Side-chain replacements in a minibinder against an archaeal retropepsin-like protein

The target is a retropepsin-like domain-containing protein from Archaea.

Target sequence: MALSYKFKRFRLEDGTYTKRPIIDIILKNDDKSLEFGAILDSGSDITTIPKAVADYLELKTEDKEVEMVGYKGKGKVKQSRITIIFKSKVQRQDEILSRVPVAIMQDPEEQDIIIGTSGVFEHFKIVFNDTKNIILTRLINF

Starting minibinder: DERIERLFARARDEASVKAAADELRRIGRERGLADPETGRQYSDDVYVDYEPDADIVQVIYRDEQGRARLKVFNLSAQ

In silico complex, binder last:
């Protein structure tokens, strides 16, 4: 199955524009879910989510905070697992990944949702068509 | 256009944060936006967390398309 997303324009602080690979996902834990735009980032090892998102979803977390070096530098995180649903625009054939490892950012000012490689990229063939399209094709498990 | 900044601009304590959150919920109900599958009002998905030691409010709300948004306010900067 193939999912297609377009890059979205973002205005930088200096007034110029960039395109970012923002994909529409549902974050789910049991009966609670939120649909978010998330940054698809092949340079991040683990998916990160804001503390408020994890709290709303009532994710069960390890109590121990650990230091994580991420794309914004160092920060404290708590580890958990989450279900990520990649919505299909056509045919309603969503792709569901269960028990994806996540790092919950403890800094309350962190607002970004970043999809990292662990538990995600091994399930898809991912094609970045220049800065226009992102195509995710679910790999067949054998 | 969501003007959530105005709602939280004068928030200073738990009571004023709750009042701003309740107003955000009221505005959302007035708009009548709901999940087409469940019928649940998007205003019912408003989540507010006030961190008094850091003087920060975190707000999760739904936009007109039903997509969740997170906004963080630093009350010490107001």
């Amino acid at each position: 199955m193939a999912l297609s997303y377009k890059f979205k324009r973002f205005r930088l602080e200096d007034g110029t524009y960039t395109k970012r690979p923002i994909i529409d996902i549902i974050l789910k834990n049991d009966d609670k879910s939120l649909e978010f735009g998330a940054i698809l980032d092949s340079g991040s090892d683990i998916t990160t989510i804001p503390k408020a998102v994890a709290d709303y979803l009532e994710l069960k977390t390890e109590d121990k905070e650990v230091e994580m070096v991420g794309y914004k530098g160092k920060g404290k995180v708590k580890q958990s697992r989450i279900t990520i649903i990649f919505k299909s625009k056509v045919q309603r054939q969503d792709e569901i990944l269960s028990r994806v490892p996540v790092a919950i950012m403890q800094d309350p000012e962190e607002q970004d949702i970043i999809i990292g490689t662990s538990g995600v990229f091994e399930h898809f063939k991912i094609v970045f068509n220049d800065t226009k399209n992102i195509i995710l094709t679910r790999l067949i498990n054998f | 256009d969501e003007r959530i900044e105005r709602l939280f601009a004068r928030a200073r304590d738990e009571a004023s944060v709750k009042a701003a959150a309740d107003e955000l919920r009221r505005i959302g109900r007035e708009r009548g936006l709901a999940d087409p599958e469940t019928g649940r009002q998007y205003s019912d998905d408003v989540y507010v967390d006030y961190e008094p030691d850091a003087d920060i409010v975190q707000v999760i709300y739904r936009d007109e398309q039903g997509r969740a948004r997170l906004k963080v306010f630093n009350l010490s900067a107001q």

All structures and binding effects described here are inferred by computation, not observed in experiments.

1. I60V shortens a residue on the binder's second strand that rests against target L34, A52 and V53. Predicted affinity decreases, and no reliable binding pose emerges. Valine is one carbon smaller and probably fills this hydrophobic patch less well. The starting design remains the current lead.

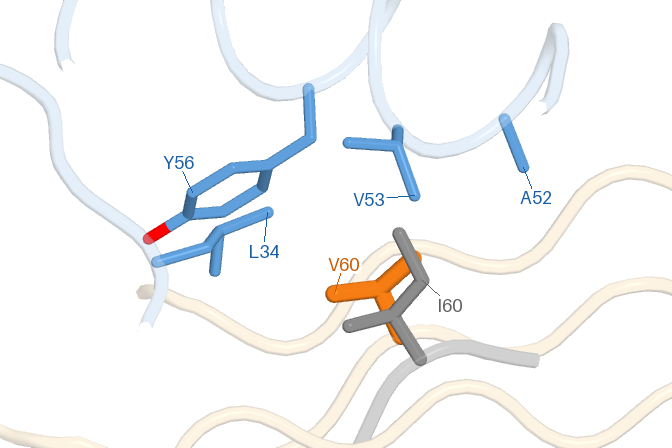
I60V beside target L34, A52, V53 and Y56, with the old side chain gray, the new one orange and target residues blue. In every panel, a dashed line is a polar contact in that particular model; some don't hold up in repeat predictions, and the text doesn't count them.

2. A68S adds a hydroxyl on the third strand, where alanine touches target L34 and F36 and forms a backbone hydrogen bond with E35. Predicted affinity is essentially unchanged, so the replacement is not kept. Serine preserves these contacts, apparently being small enough to fit, though binder Y47 loses target A52 and binder R62 loses its hydrogen bond.

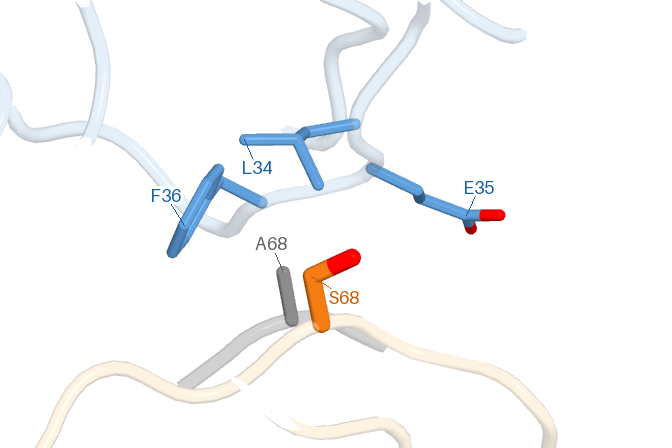
A68S beside target L34, E35 and F36.

3. R62A, R67F and N74D come together. Binder R62 hydrogen-bonds to the target's S33 backbone, and N74 grazes target E109. Binder R67 forms a salt bridge with target D24, touches E35 and sits near the like-charged K8. The variant is predicted to bind more weakly, with an uncertain pose. Removing two positive charges and adding a negative one may be unfavorable near these acidic residues, but the effects cannot be separated.

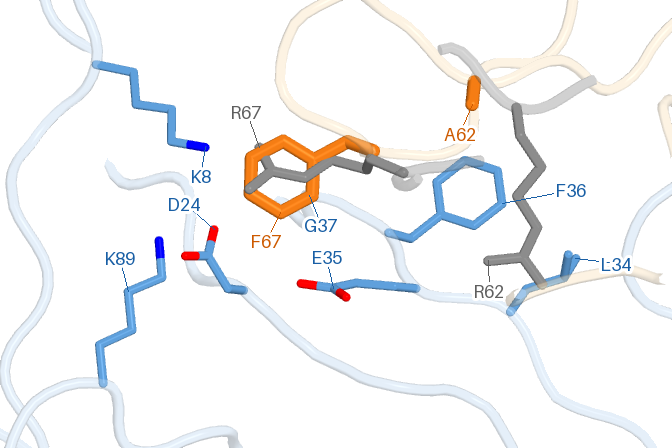
R67F and R62A with target residues including K8, D24, L34 and E35.

4. I56Y, A68V and L70V alter three nonpolar contacts: binder I56 with target P108 and E109, A68 with L34 and F36, and L70 with P50 and Q111. The result is a predicted loss, without a dependable pose. Two side chains grow while one shrinks, and any of them could spoil the fit.

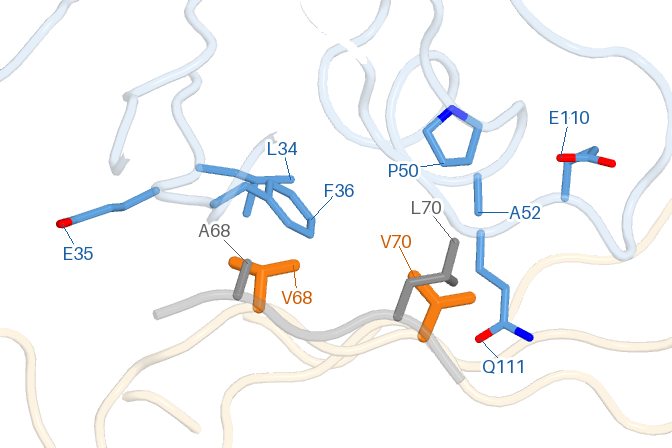
A68V and L70V overlaid on the lead's pose, near target L34, F36, P50 and Q111.

5. R40H, R67F and L70F change a loop residue with no steady target contact, the arginine paired with target D24, and the leucine against target P50 and Q111. Predicted affinity decreases, and the binder's placement is unclear. The two new phenyl rings may be hard to accommodate, although neither is tested alone.

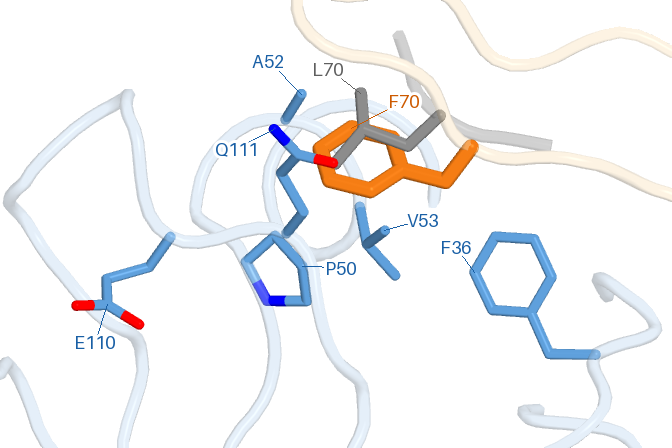
L70F among target F36, P50, A52, V53 and Q111.

6. R67I and K71R both lie on the third strand. R67 sits between attraction to target D24 and repulsion from K8, while K71 only brushes target Q111. This variant is predicted to bind more tightly and becomes the current lead. I67 lies against target E35 and F36, R71 still only brushes Q111, and the contacts of binder Y47 with A52 and binder I56 with E109 drop out. Nonpolar packing free of charge repulsion may outweigh the salt bridge, but the pair shares the credit.

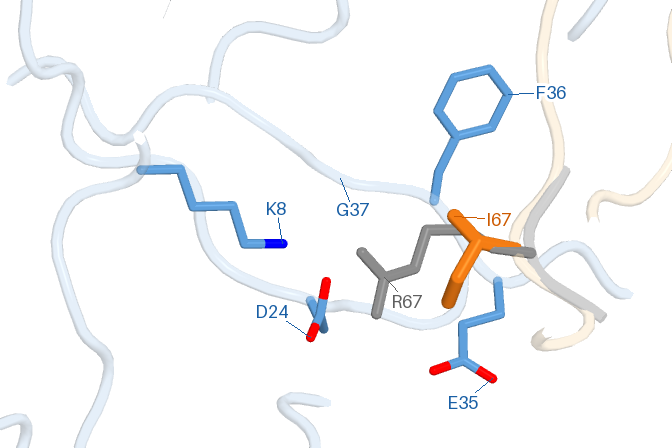
R67I near target K8, D24, E35 and F36.

7. L70A trims the leucine that meets target P50 and Q111. Predicted affinity decreases sharply, leaving no credible pose. A methyl group probably leaves a gap where leucine buried nonpolar surface.

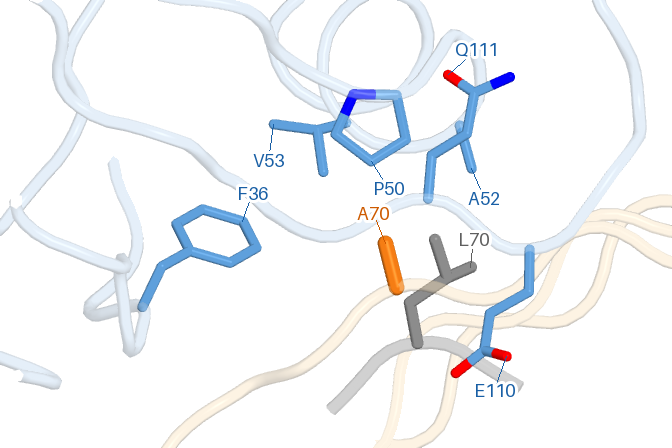
L70A near target P50, A52, V53 and Q111.

8. A68R puts a long, charged side chain where alanine meets target L34 and F36. A large predicted loss follows, and the pose cannot be trusted. Arginine likely crowds the spot where binder and target backbones hydrogen-bond.

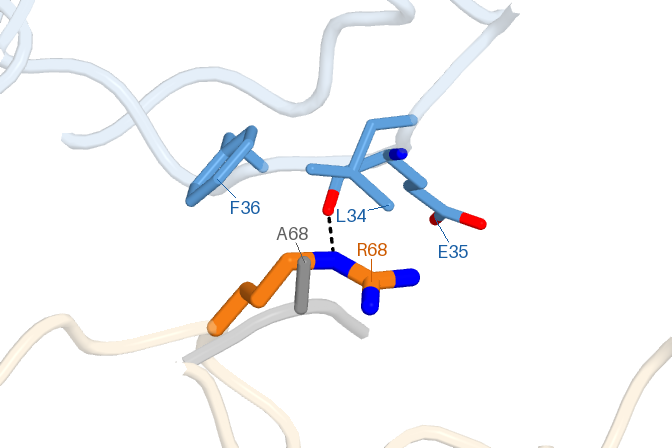
A68R beside target L34, E35 and F36.

9. R62M replaces the second-strand arginine that hydrogen-bonds to the target's S33 backbone. Predicted affinity holds about level, and the current lead stays. Methionine leans on target L34 instead, suggesting that nonpolar contact can compensate for the hydrogen bond.

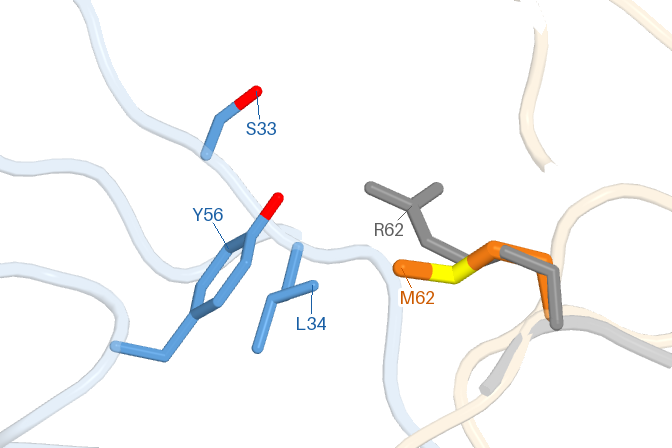
R62M near target S33, L34 and Y56.

10. A68V, now alone, adds two methyl groups to the alanine facing target L34 and F36. The variant is predicted to bind far more weakly, with no convincing pose. Even an uncharged branch seems too bulky here, which may also help explain variant 4.

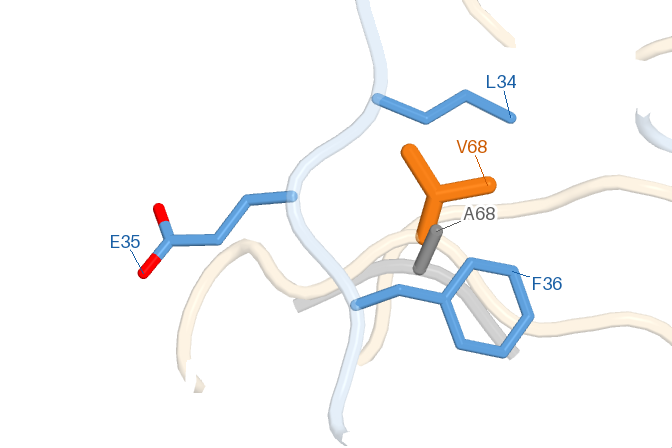
A68V overlaid on the lead's pose, beside target L34, E35 and F36.

11. Y47G removes a first-strand ring lying on target Y56, and I67W enlarges the residue against target E35 and F36. Predicted affinity decreases steeply, and the pose is unresolved. Lost aromatic contact, a strand loosened by glycine or an oversized tryptophan could each be responsible.

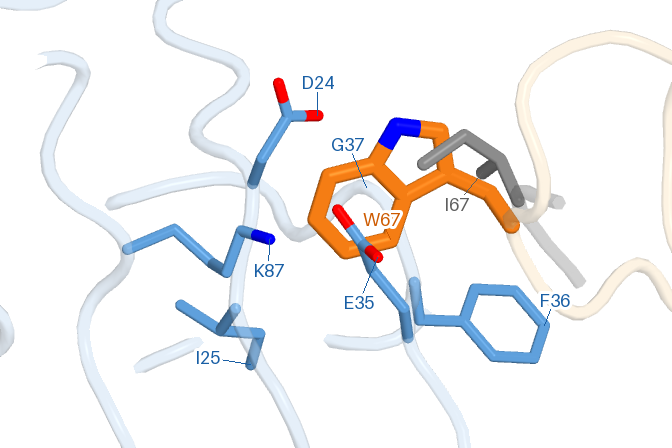
I67W overlaid on the lead's pose, near target D24, E35, F36 and K87.

12. A68G removes the methyl that touches target L34 and F36. It brings a predicted gain and is carried forward. Glycine keeps only the backbone hydrogen bond to target E35, while binder I60 trades contact with L34 for Y56. Having no side chain may let the strands settle together more comfortably, even though glycine usually destabilizes a strand.

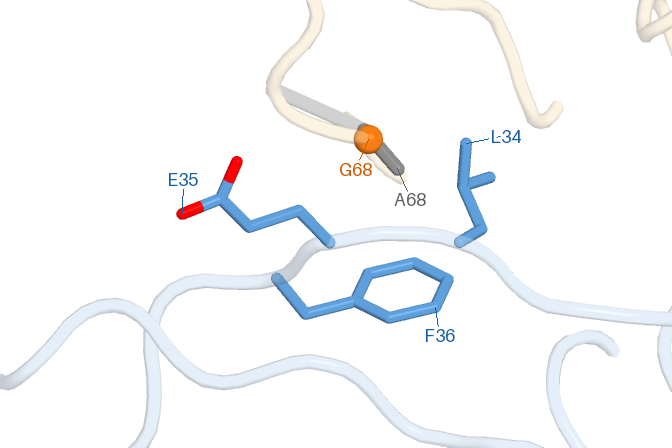
A68G beside target L34, E35 and F36.

13. D45I replaces a loop aspartate that touches and hydrogen-bonds to target Y56, and G68M adds a side chain at the backbone link to target E35. The predicted loss is large, with no trustworthy pose. Methionine fits the pattern of crowding at 68, but isoleucine's inability to make the hydrogen bond may also contribute.

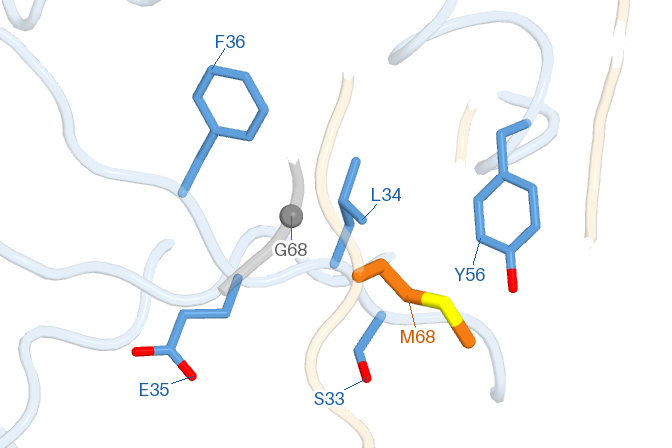
G68M near target S33, L34, E35 and F36.

14. V57S changes a second-strand residue that makes no lasting target contact. Predicted affinity increases, making this the current lead. Serine also stays clear of the target, but neighboring binder Q58 gains a hydrogen bond to the target's P108 backbone. The effect is presumably indirect, perhaps a small adjustment of the strand.

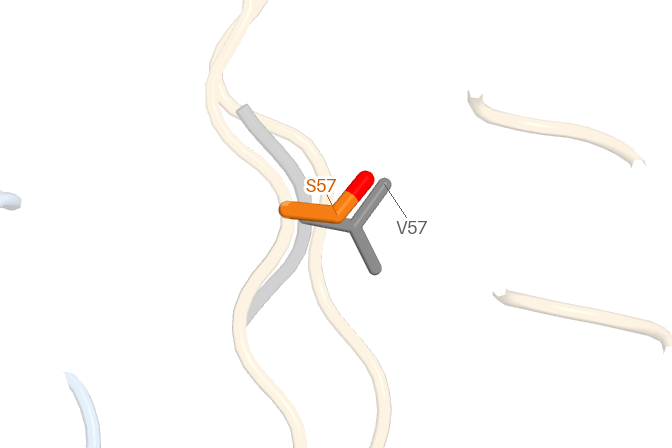
V57S, with no target residue close enough to be drawn.

15. A20I changes a residue in the binder's second helix with no steady target contact, Y47F removes the hydroxyl from the ring on target Y56, and R71K restores lysine where arginine skims target Q111. The combination is predicted to bind more tightly, and all three are kept. F47 touches target D55 and Y56, while I20 and K71 make no steady contact. Binder D49 now meets target A52 and D55 and takes over the salt bridge to K51 from binder E51. A better seat on this target helix is plausible, though no single replacement can be credited.

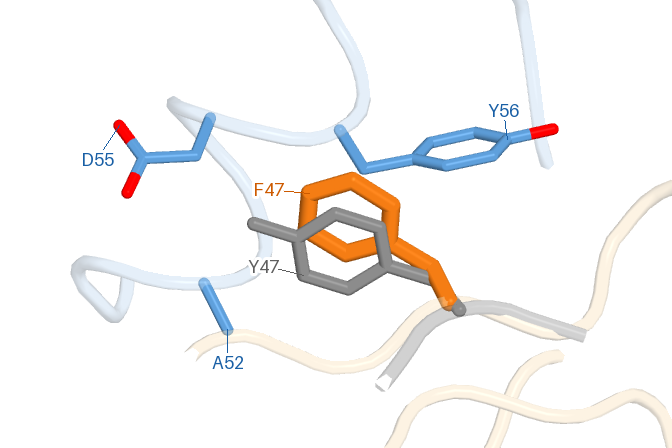
Y47F against target A52, D55 and Y56.

16. F47I replaces the ring on target D55 and Y56. Alongside it, Q58A shortens a glutamine that touches target A52 and P108 and hydrogen-bonds to the backbones of A52, P108 and E110. Predicted affinity decreases greatly. I47 has no steady contact, A58 scarcely reaches A52, and binder D45 loses its hydrogen bond to Y56. The salt bridge to target K51 reverts to binder E51. Both smaller side chains give up contacts, so both may contribute.

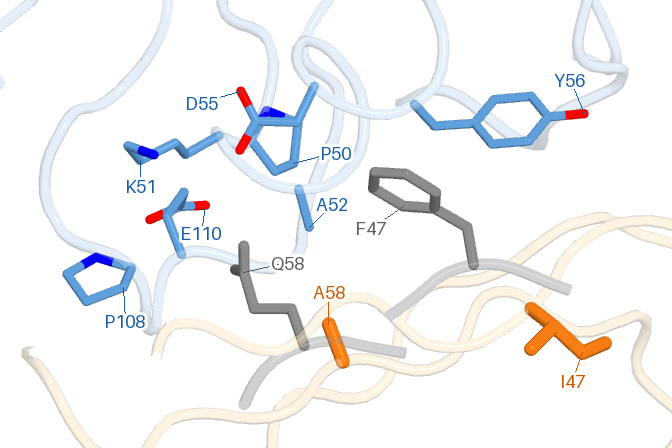
Q58A and F47I near target A52, D55, Y56, P108 and E110.

17. I60L moves the branch point of the side chain nestled against target A52, V53 and Y56. This variant is predicted to bind more weakly. Leucine keeps Y56 but swaps A52 and V53 for L34 and F36, and binder I67 loses a contact with target D24. Taken with the valine result, this suggests that isoleucine's length and shape both matter.

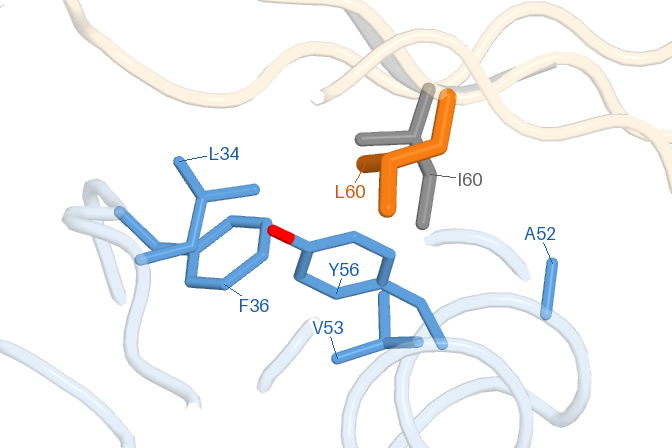
I60L among target L34, F36, A52, V53 and Y56.

18. R62K keeps the positive charge of an arginine that now rests on target L34. The outcome is a predicted loss. Lysine hardly reaches L34, although binder I60 picks up that contact, and binder I67 leaves target D24. Since neutral methionine was tolerated earlier, covering L34 probably matters more than charge.

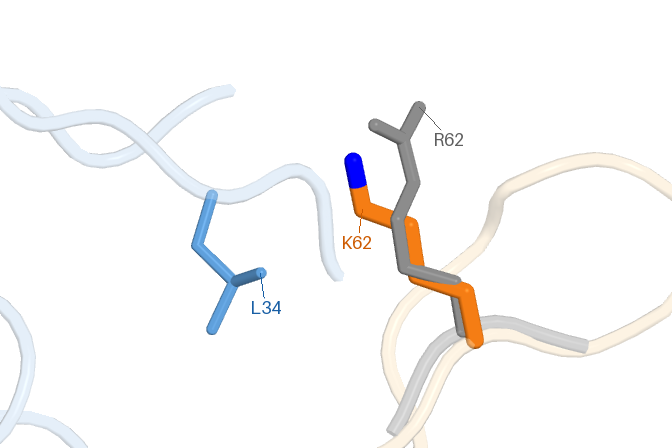
R62K beside target L34.

The best design is variant 15, which differs from the start by A20I, Y47F, V57S, R67I and A68G. It is predicted to bind far more tightly than the start, with a confidently modelled interface.

Final sequence: DERIERLFARARDEASVKAIADELRRIGRERGLADPETGRQYSDDVFVDYEPDADISQVIYRDEQGIGRLKVFNLSAQ

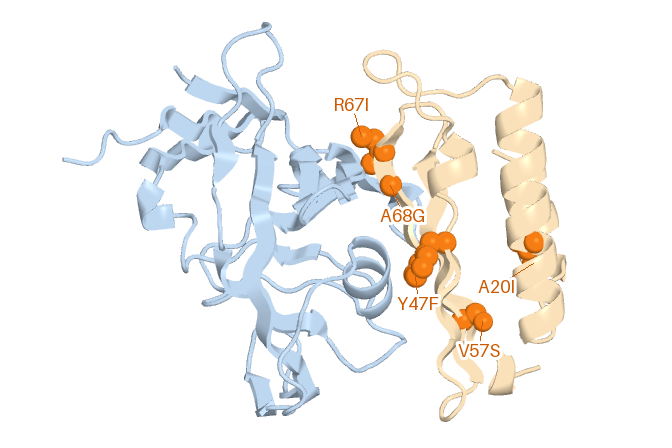
The final complex, with the target pale blue, the binder pale orange and side chains that differ from the start as orange spheres.

The predictions favor a binder sheet that hydrogen-bonds to the target's E35 backbone and covers the neighboring helix. Binder position 68 does best as glycine and tolerates alanine or serine. Isoleucine suits position 60, against target A52, V53 and Y56, and leucine suits 70, against P50 and Q111. Position 62 accepts arginine or methionine over target L34, and serine at 57 appears to help indirectly.

With less certainty, because these positions changed only in combinations, the models favor isoleucine at 67 along target E35 and F36, an aromatic ring at 47 on Y56, glutamine at 58 for hydrogen bonds to the target backbone, and aspartate at 45 to bond with Y56. They argue against anything larger than serine at 68, valine or leucine at 60, shortening 70 and lysine at 62, and every variant with an aromatic ring at 67 also shows a predicted loss.